Designing a minibinder for a plant ubiquitin-like protein

How does a helical binder settle against a surface that is both oily and charged? Our target, a ubiquitin-like domain-containing protein from Amygdaloideae, presents aromatic and aliphatic side chains on its strands, with acidic and basic groups nearby. Covering hydrocarbon is generally favorable, but taking water away from a charge is costly unless a partner replaces it.

The structures and binding outcomes here are all predictions, with no measured affinity behind them.

The target sequence: MVLIIITGGQVTPEIETPHSATILDVKRGIEERLNVEVKRQTLWLDEIMLQDEDRVGNYFPQRYGVLRLSVTPWPGDPKCIIWVRNKNEHLGFVRIRETVMVADLRSKIERRWGILSGVTMFHLDTEMIDDRPLSAYYITDNSVVEIKIEIETR

The starting binder, 91 residues long: SRAFAKRISTEMLEAMYAFLREQLAEIQARARRLGRTSAQQQERMNFIREFAGFVARQLRLKAEGREPELTPREERQLEWMEEEVAELRAE

Structure prediction before any mutation:
Amino acid sequence: MVLIIITGGQVTPEIETPHSATILDVKRGIEERLNVEVKRQTLWLDEIMLQDEDRVGNYFPQRYGVLRLSVTPWPGDPKCIIWVRNKNEHLGFVRIRETVMVADLRSKIERRWGILSGVTMFHLDTEMIDDRPLSAYYITDNSVVEIKIEIETR
Amino acid sequence: SRAFAKRISTEMLEAMYAFLREQLAEIQARARRLGRTSAQQQERMNFIREFAGFVARQLRLKAEGREPELTPREERQLEWMEEEVAELRAE
């Protein structure tokens, strides 16, 4: 098994795969984790663009590897469906463009669910920072954002 | 709450239902393409099924001439779904 660390964004998901797996298999694992379609993914080892038919073991004979993920932007920059989850339950979703700032998503969530105390938002356990676009966190259509509702201080 | 329930048209409720069914189909299609369903995908499908069932119940009540009694949470969920569906249809 090879543990592949996916870089290039503000989150670094990990894909565990056999050495015999193809790059396409890795892209399918990424789609399962990030909801980014395989056709929008390009994987890089340094400046080398990897081909779907390549074997993981040809590049990583050891038990770990690092690949950079580039995501082709969604054509036309449509509004995406972003699912919002709090601990043990989905609250629902909002529609918003993947190109807006994290602050815009936070404001929409706070307004939509009447949250006065504020929220902290996470994608893949990484806290999202207000002055970054959603796409920097690999957020796209059907992404899930975890929230933590802040407790008001006296 | 009864005043809000009277304001939501049958057309809007049908649009909500169709939208939820479309989202369920998209999640199912992705799961088939990937060959498995993750725990988070299953949770989203369950949420959609529950909410679609709730919308379908509102449609049945309107068809029967009955007025639903909505909890504040149910009313809030319908209000924001109405906002999202209205935005989508205006596009």

Each step changes the binder and is compared with the current lead, the best design so far.

Q: Binder Q40, on helix 3, only grazes target H90 and V144. What is the binding outcome of Q40N?

A: A predicted improvement, and this becomes the current lead. The shorter amide grazes the same residues, so the contacts leave the gain unexplained.

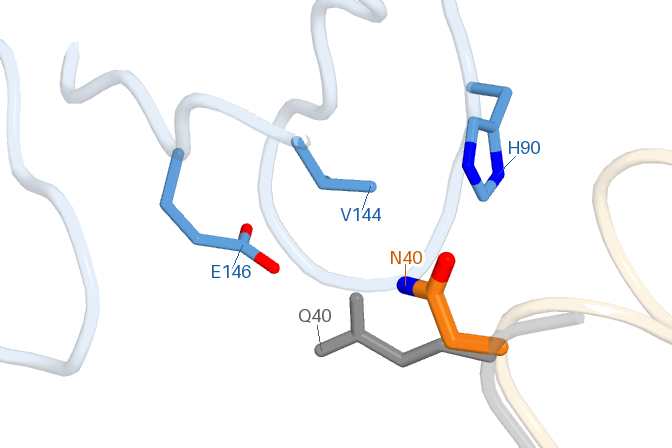
Q40N beside target H90, V144 and E146, with the old side chain gray, the new one orange and target residues blue. Each close-up shows one of several predicted models, with close polar atoms joined by dashes; only those that persist from model to model count as bonds in the text.

Q: Binder F47, also on helix 3, lies against target strand residues W83, L91 and G92. F47I: keep or toss?

A: Toss; computed binding worsens. The isoleucine meets target W83 and H90 but misses L91 and G92. A short, branched side chain probably covers this surface less well.

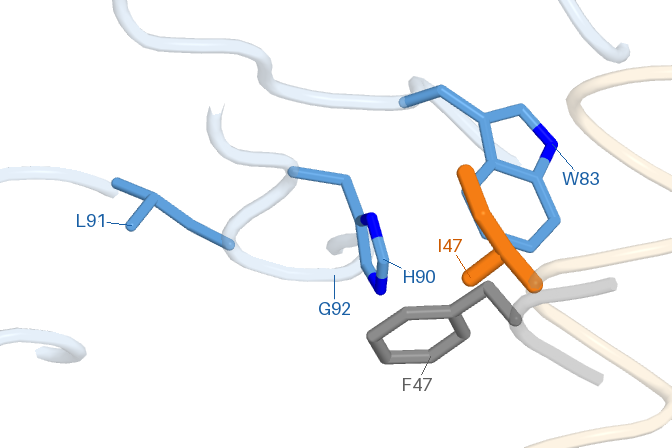
F47I with target W83, H90, L91 and G92.

Q: Binder Q23 on helix 2 touches target I81, and binder E87 on helix 4 forms salt bridges with target K79 and R95. Could Q23R with E87D boost binding?

A: No, predicted binding stays level, and neither change is kept. The arginine retains target I81 and adds a salt bridge to D141, while the aspartate preserves the existing bridges. An extra surface ion pair may barely repay the water it displaces.

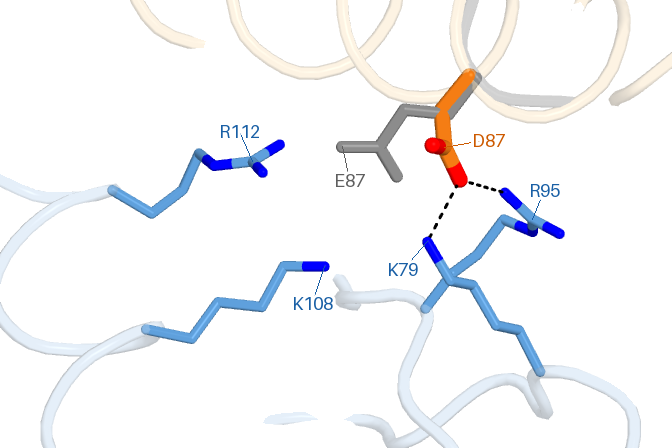
E87D with target K79, R95, K108 and R112.

Q: Binder R44 on helix 3 rests against target W83, H90 and V144 and hydrogen-bonds to N142. What does R44Y do to binding?

A: It brings a large predicted reduction, so the current lead stands. Tyrosine keeps target W83 and H90 but loses V144 and the bonds to N142. Its rigid ring may fit poorly where arginine can bend.

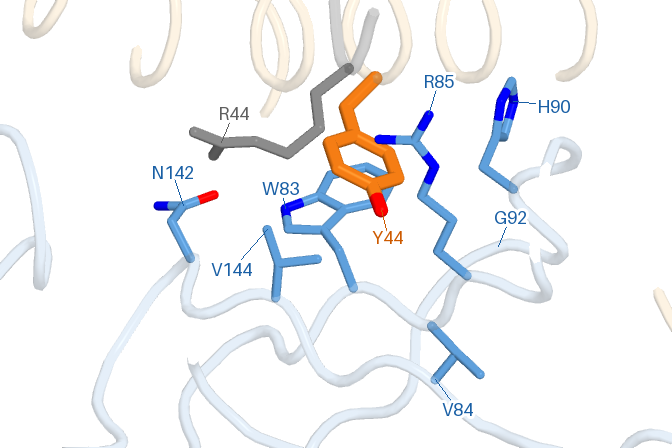
R44Y amid target W83, H90, N142 and V144.

Q: Return to binder F47, on target W83, L91 and G92. Do we keep or toss F47A?

A: Toss; modelled binding weakens. Like isoleucine, alanine touches only target W83 and H90, again suggesting that this position needs reach.

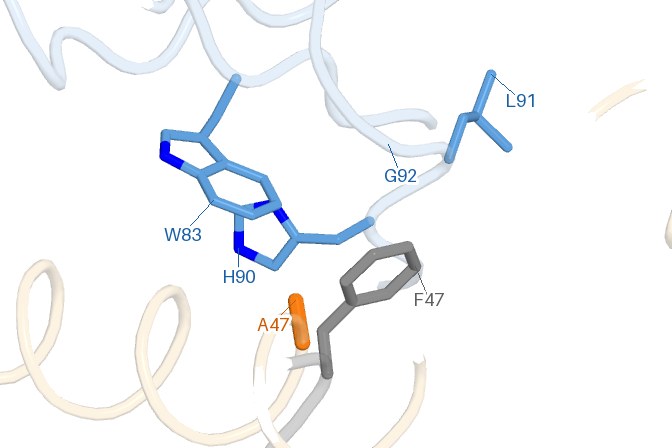
F47A beside target W83, H90, L91 and G92.

Q: On helix 4, binder W80 leans on target R112, and binder E84 on target R95. Could W80D with E84Y strengthen binding?

A: No, predicted binding falls sharply, and both are dropped. The aspartate touches target F93 and pairs with R112, and the tyrosine meets target I81 and R95. However, the binder shifts, and its F19 leaves target F93. That rearrangement may outweigh the new contacts, though we cannot blame either change alone.

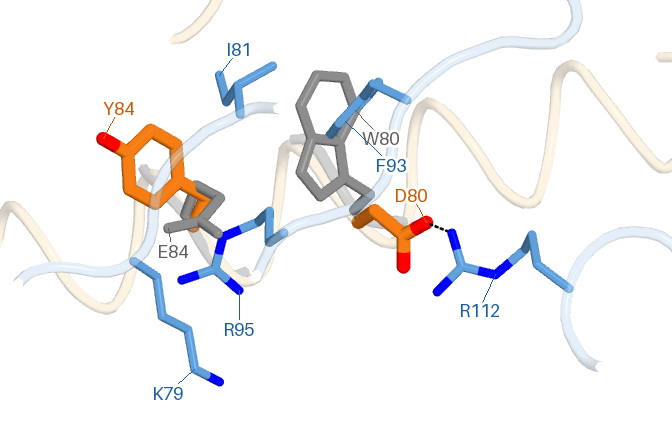
W80D and E84Y near target I81, F93, R95 and R112, with the old binder laid onto the new pose.

Q: Binder R73 on helix 4 has no lasting contact with the target, while binder W80 still leans on target R112. R73L with W80A: keep or toss?

A: Keep; computed binding improves, and both join the current lead. The leucine finds no steady partner, but the alanine sits against target R112 and W113. Binder R76 also reaches target W113, and binder E84 reaches target F93. Less bulk may let the helix settle closer, although the two changes share the credit.

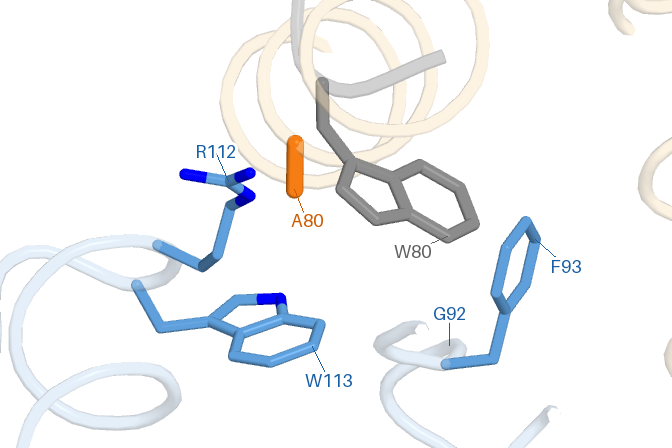
W80A with target G92, F93, R112 and W113.

Q: Binder A80 now contacts target helix residues R112 and W113. What is the binding outcome of A80Y?

A: A predicted reduction, so alanine stays. Tyrosine touches target V94 and R112 but loses W113, and the contacts just gained by binder R76 and E84 disappear. This single change supports the idea that a ring here crowds the helix.

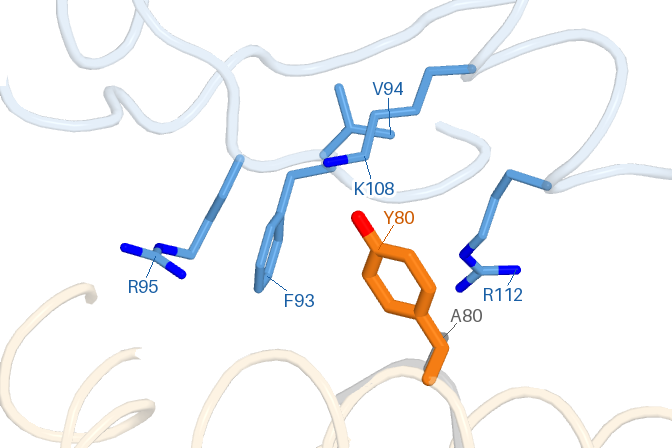
A80Y near target F93, V94 and R112, with the old binder superimposed on the new pose.

Q: Binder N40 just brushes target V144. Could N40M boost binding?

A: No, binding is expected to stay level, and asparagine remains. Methionine lies against target R85 and V144, but ordering its flexible chain may cancel the benefit.

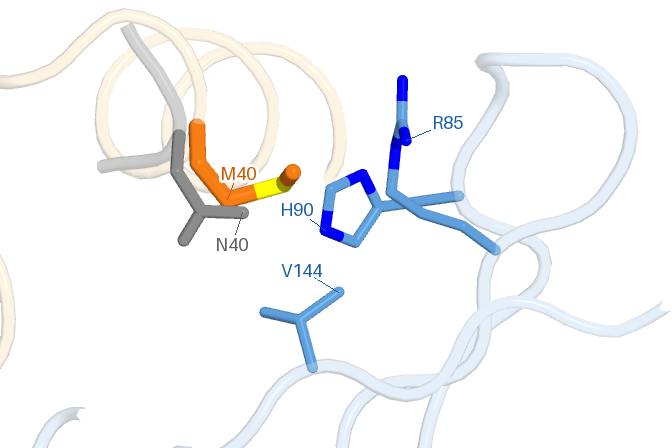
N40M with target R85, H90 and V144.

Q: Binder Q77 on helix 4 hydrogen-bonds to the backbone of target L91. Q77M: keep or toss?

A: Either would do, as predicted binding hardly moves; the current lead retains glutamine. Methionine replaces the hydrogen bond with nonpolar contact to target L91, apparently an even trade.

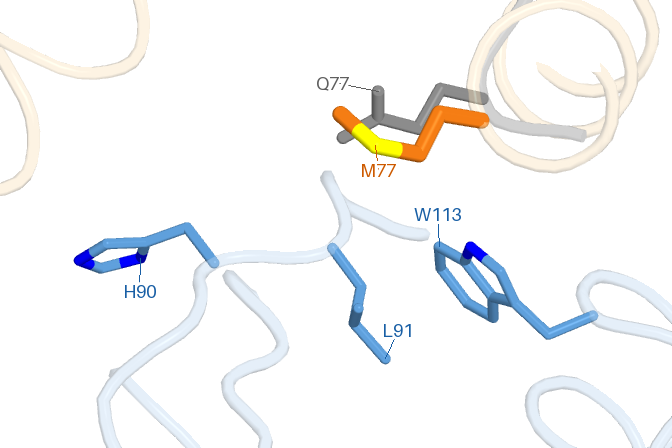
Q77M beside target H90, L91 and W113.

Q: Binder R44 now rests on target W83 and V144, still hydrogen-bonding to N142. Could R44V tighten binding?

A: Yes, modelled binding strengthens, and valine enters the current lead. It nestles against target W83 and N142 without those hydrogen bonds. On helix 2, binder I27 gains contact with target N142, and binder R30 gains contacts with target N35 and E37. A compact hydrophobic group probably suits the tryptophan while letting the neighboring helix approach.

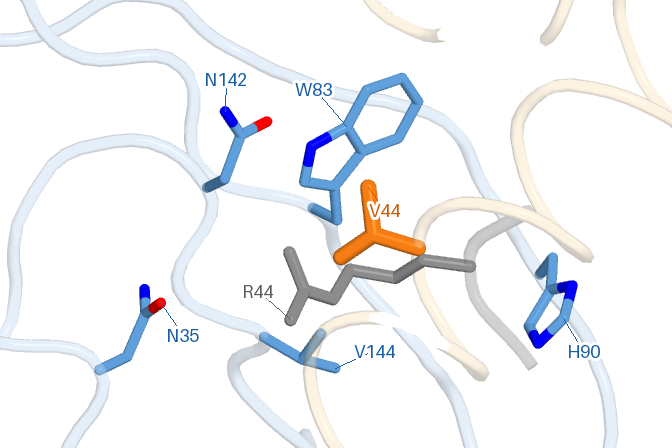
R44V amid target N35, W83, H90, N142 and V144.

Q: Binder V44 sits on target W83 and N142, while binder E87 now only skims target K79, R95 and K108. What follows from V44A with E87H?

A: A large drop in predicted binding, so neither is kept. Alanine scarcely reaches target W83, N142 and V144, histidine has no steady contact, and binder N40 loses a hydrogen bond to the backbone of target N142. Alanine may be too small, but the histidine could also contribute.

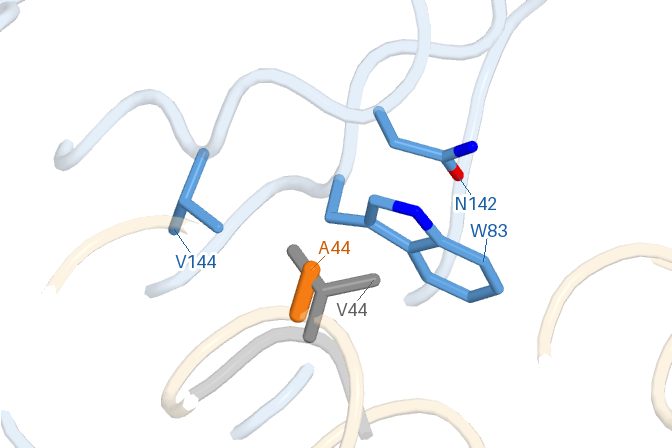
V44A with target W83, N142 and V144.

Q: Binder F47 now covers target W83, V84, H90 and G92. Is F47M one to keep or toss?

A: Either; computed binding is about the same, and phenylalanine stays. Methionine contacts target W83, H90 and V144, and binder F51 gains contact with target W83. Its length may supply what isoleucine and alanine lack, though those appear in an earlier lead.

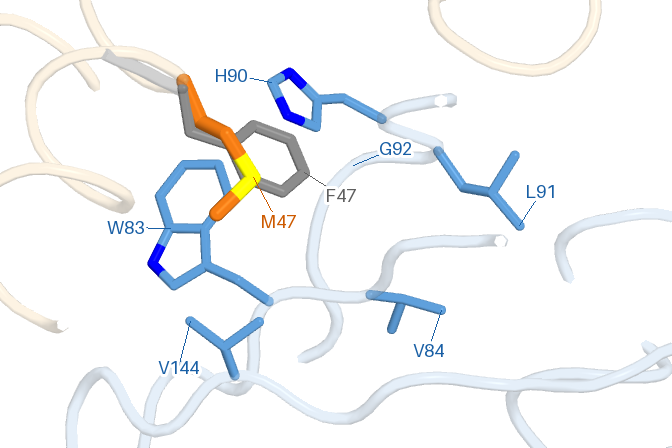
F47M among target W83, V84, H90, G92 and V144.

Q: Binder F19 on helix 2 presses against target I81 and F93. Could F19P boost binding?

A: No, it is predicted to reduce binding and is set aside. Proline makes no lasting contact with the target. The likely cost is an uncovered hydrophobic patch, and proline may also strain the helix.

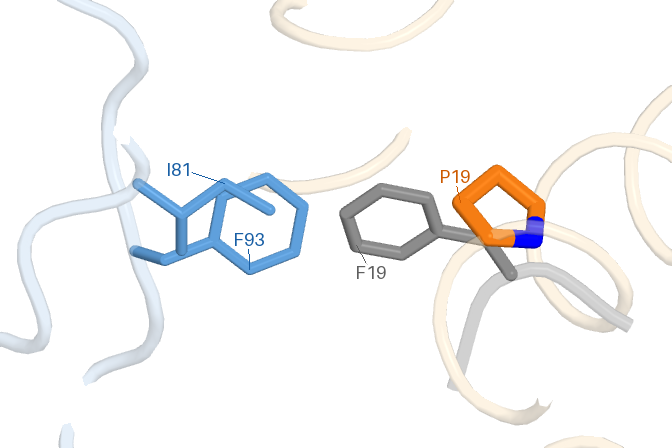
F19P beside target I81 and F93.

Q: Binder E43 on helix 3 touches target V144 and pairs with R85. Binder E84 touches target F93 and V94, hydrogen-bonds to the R95 backbone and pairs with K108 and R112. What is the outcome of E43L with E84T?

A: A reduction in computed binding, so both glutamates stay. Leucine still touches target R85 and V144, and threonine meets target F93 and R95, but the salt bridges and hydrogen bond are gone. Lost charge pairing at one or both positions is the likely cause.

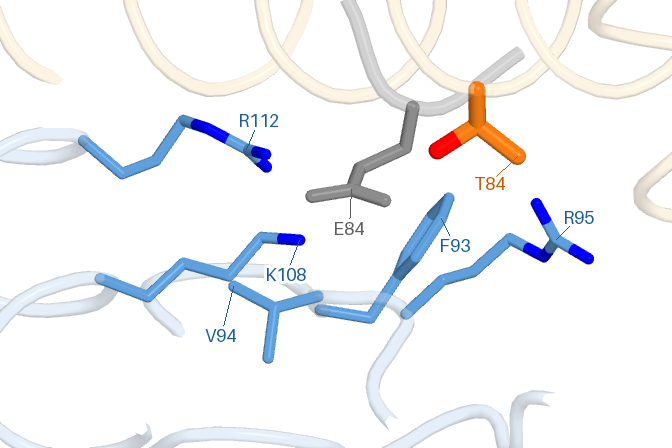
E84T with target F93, V94, R95, K108 and R112.

Q: Binder E83 on helix 4 lies along target R112 and forms a salt bridge with it. E83W: keep or toss?

A: Either; predicted binding is essentially unaffected, and the current lead stands. Tryptophan rests against target R112, where contact with the ring may make up for the lost ion pair.

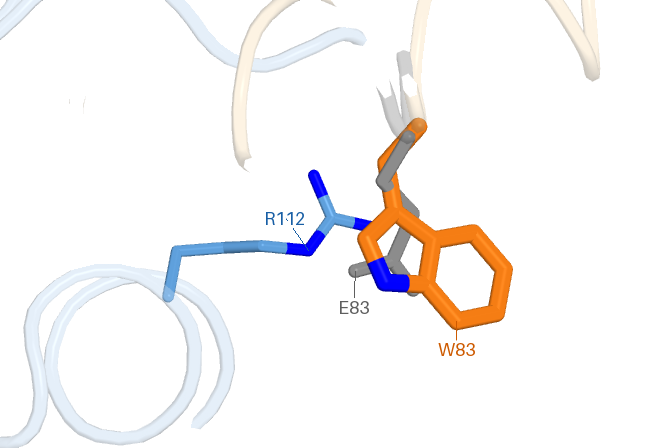
E83W beside target R112.

The best design overall carries Q40N, R44V, R73L and W80A, and its predicted binding is far better than that of the start, with a confidently modelled interface.

Its sequence: SRAFAKRISTEMLEAMYAFLREQLAEIQARARRLGRTSANQQEVMNFIREFAGFVARQLRLKAEGREPELTPLEERQLEAMEEEVAELRAE

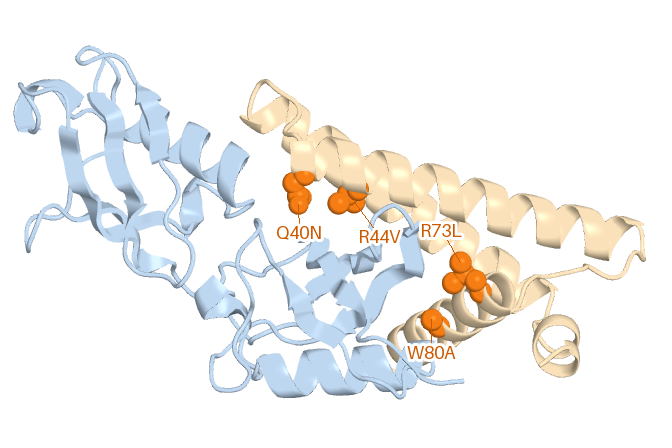
The whole final complex, with the target pale blue, the binder pale orange and side chains that differ from the start as orange spheres.

So what does this target want? The predictions favor hydrophobic cover for its strands: phenylalanine at binder position 19 over target I81 and F93, and, around target W83, a compact valine at binder position 44 with phenylalanine or methionine at 47. At binder position 80, facing target R112 and W113, they favor a small side chain, here alanine accompanied by leucine at 73. At binder position 40, asparagine outranks glutamine, and methionine does about as well as asparagine.

Around that core, the predictions favor matched charges, with binder E43 facing target R85 and binder E84 facing target K108 and R112, though their separate contributions are unresolved. Binder positions 23, 77 and 83 tolerate the alternatives tried, and 87 accepts aspartate. The predictions argue against proline at binder position 19, short side chains at 47, tyrosine at 44 or 80 and, less certainly, alanine at 44.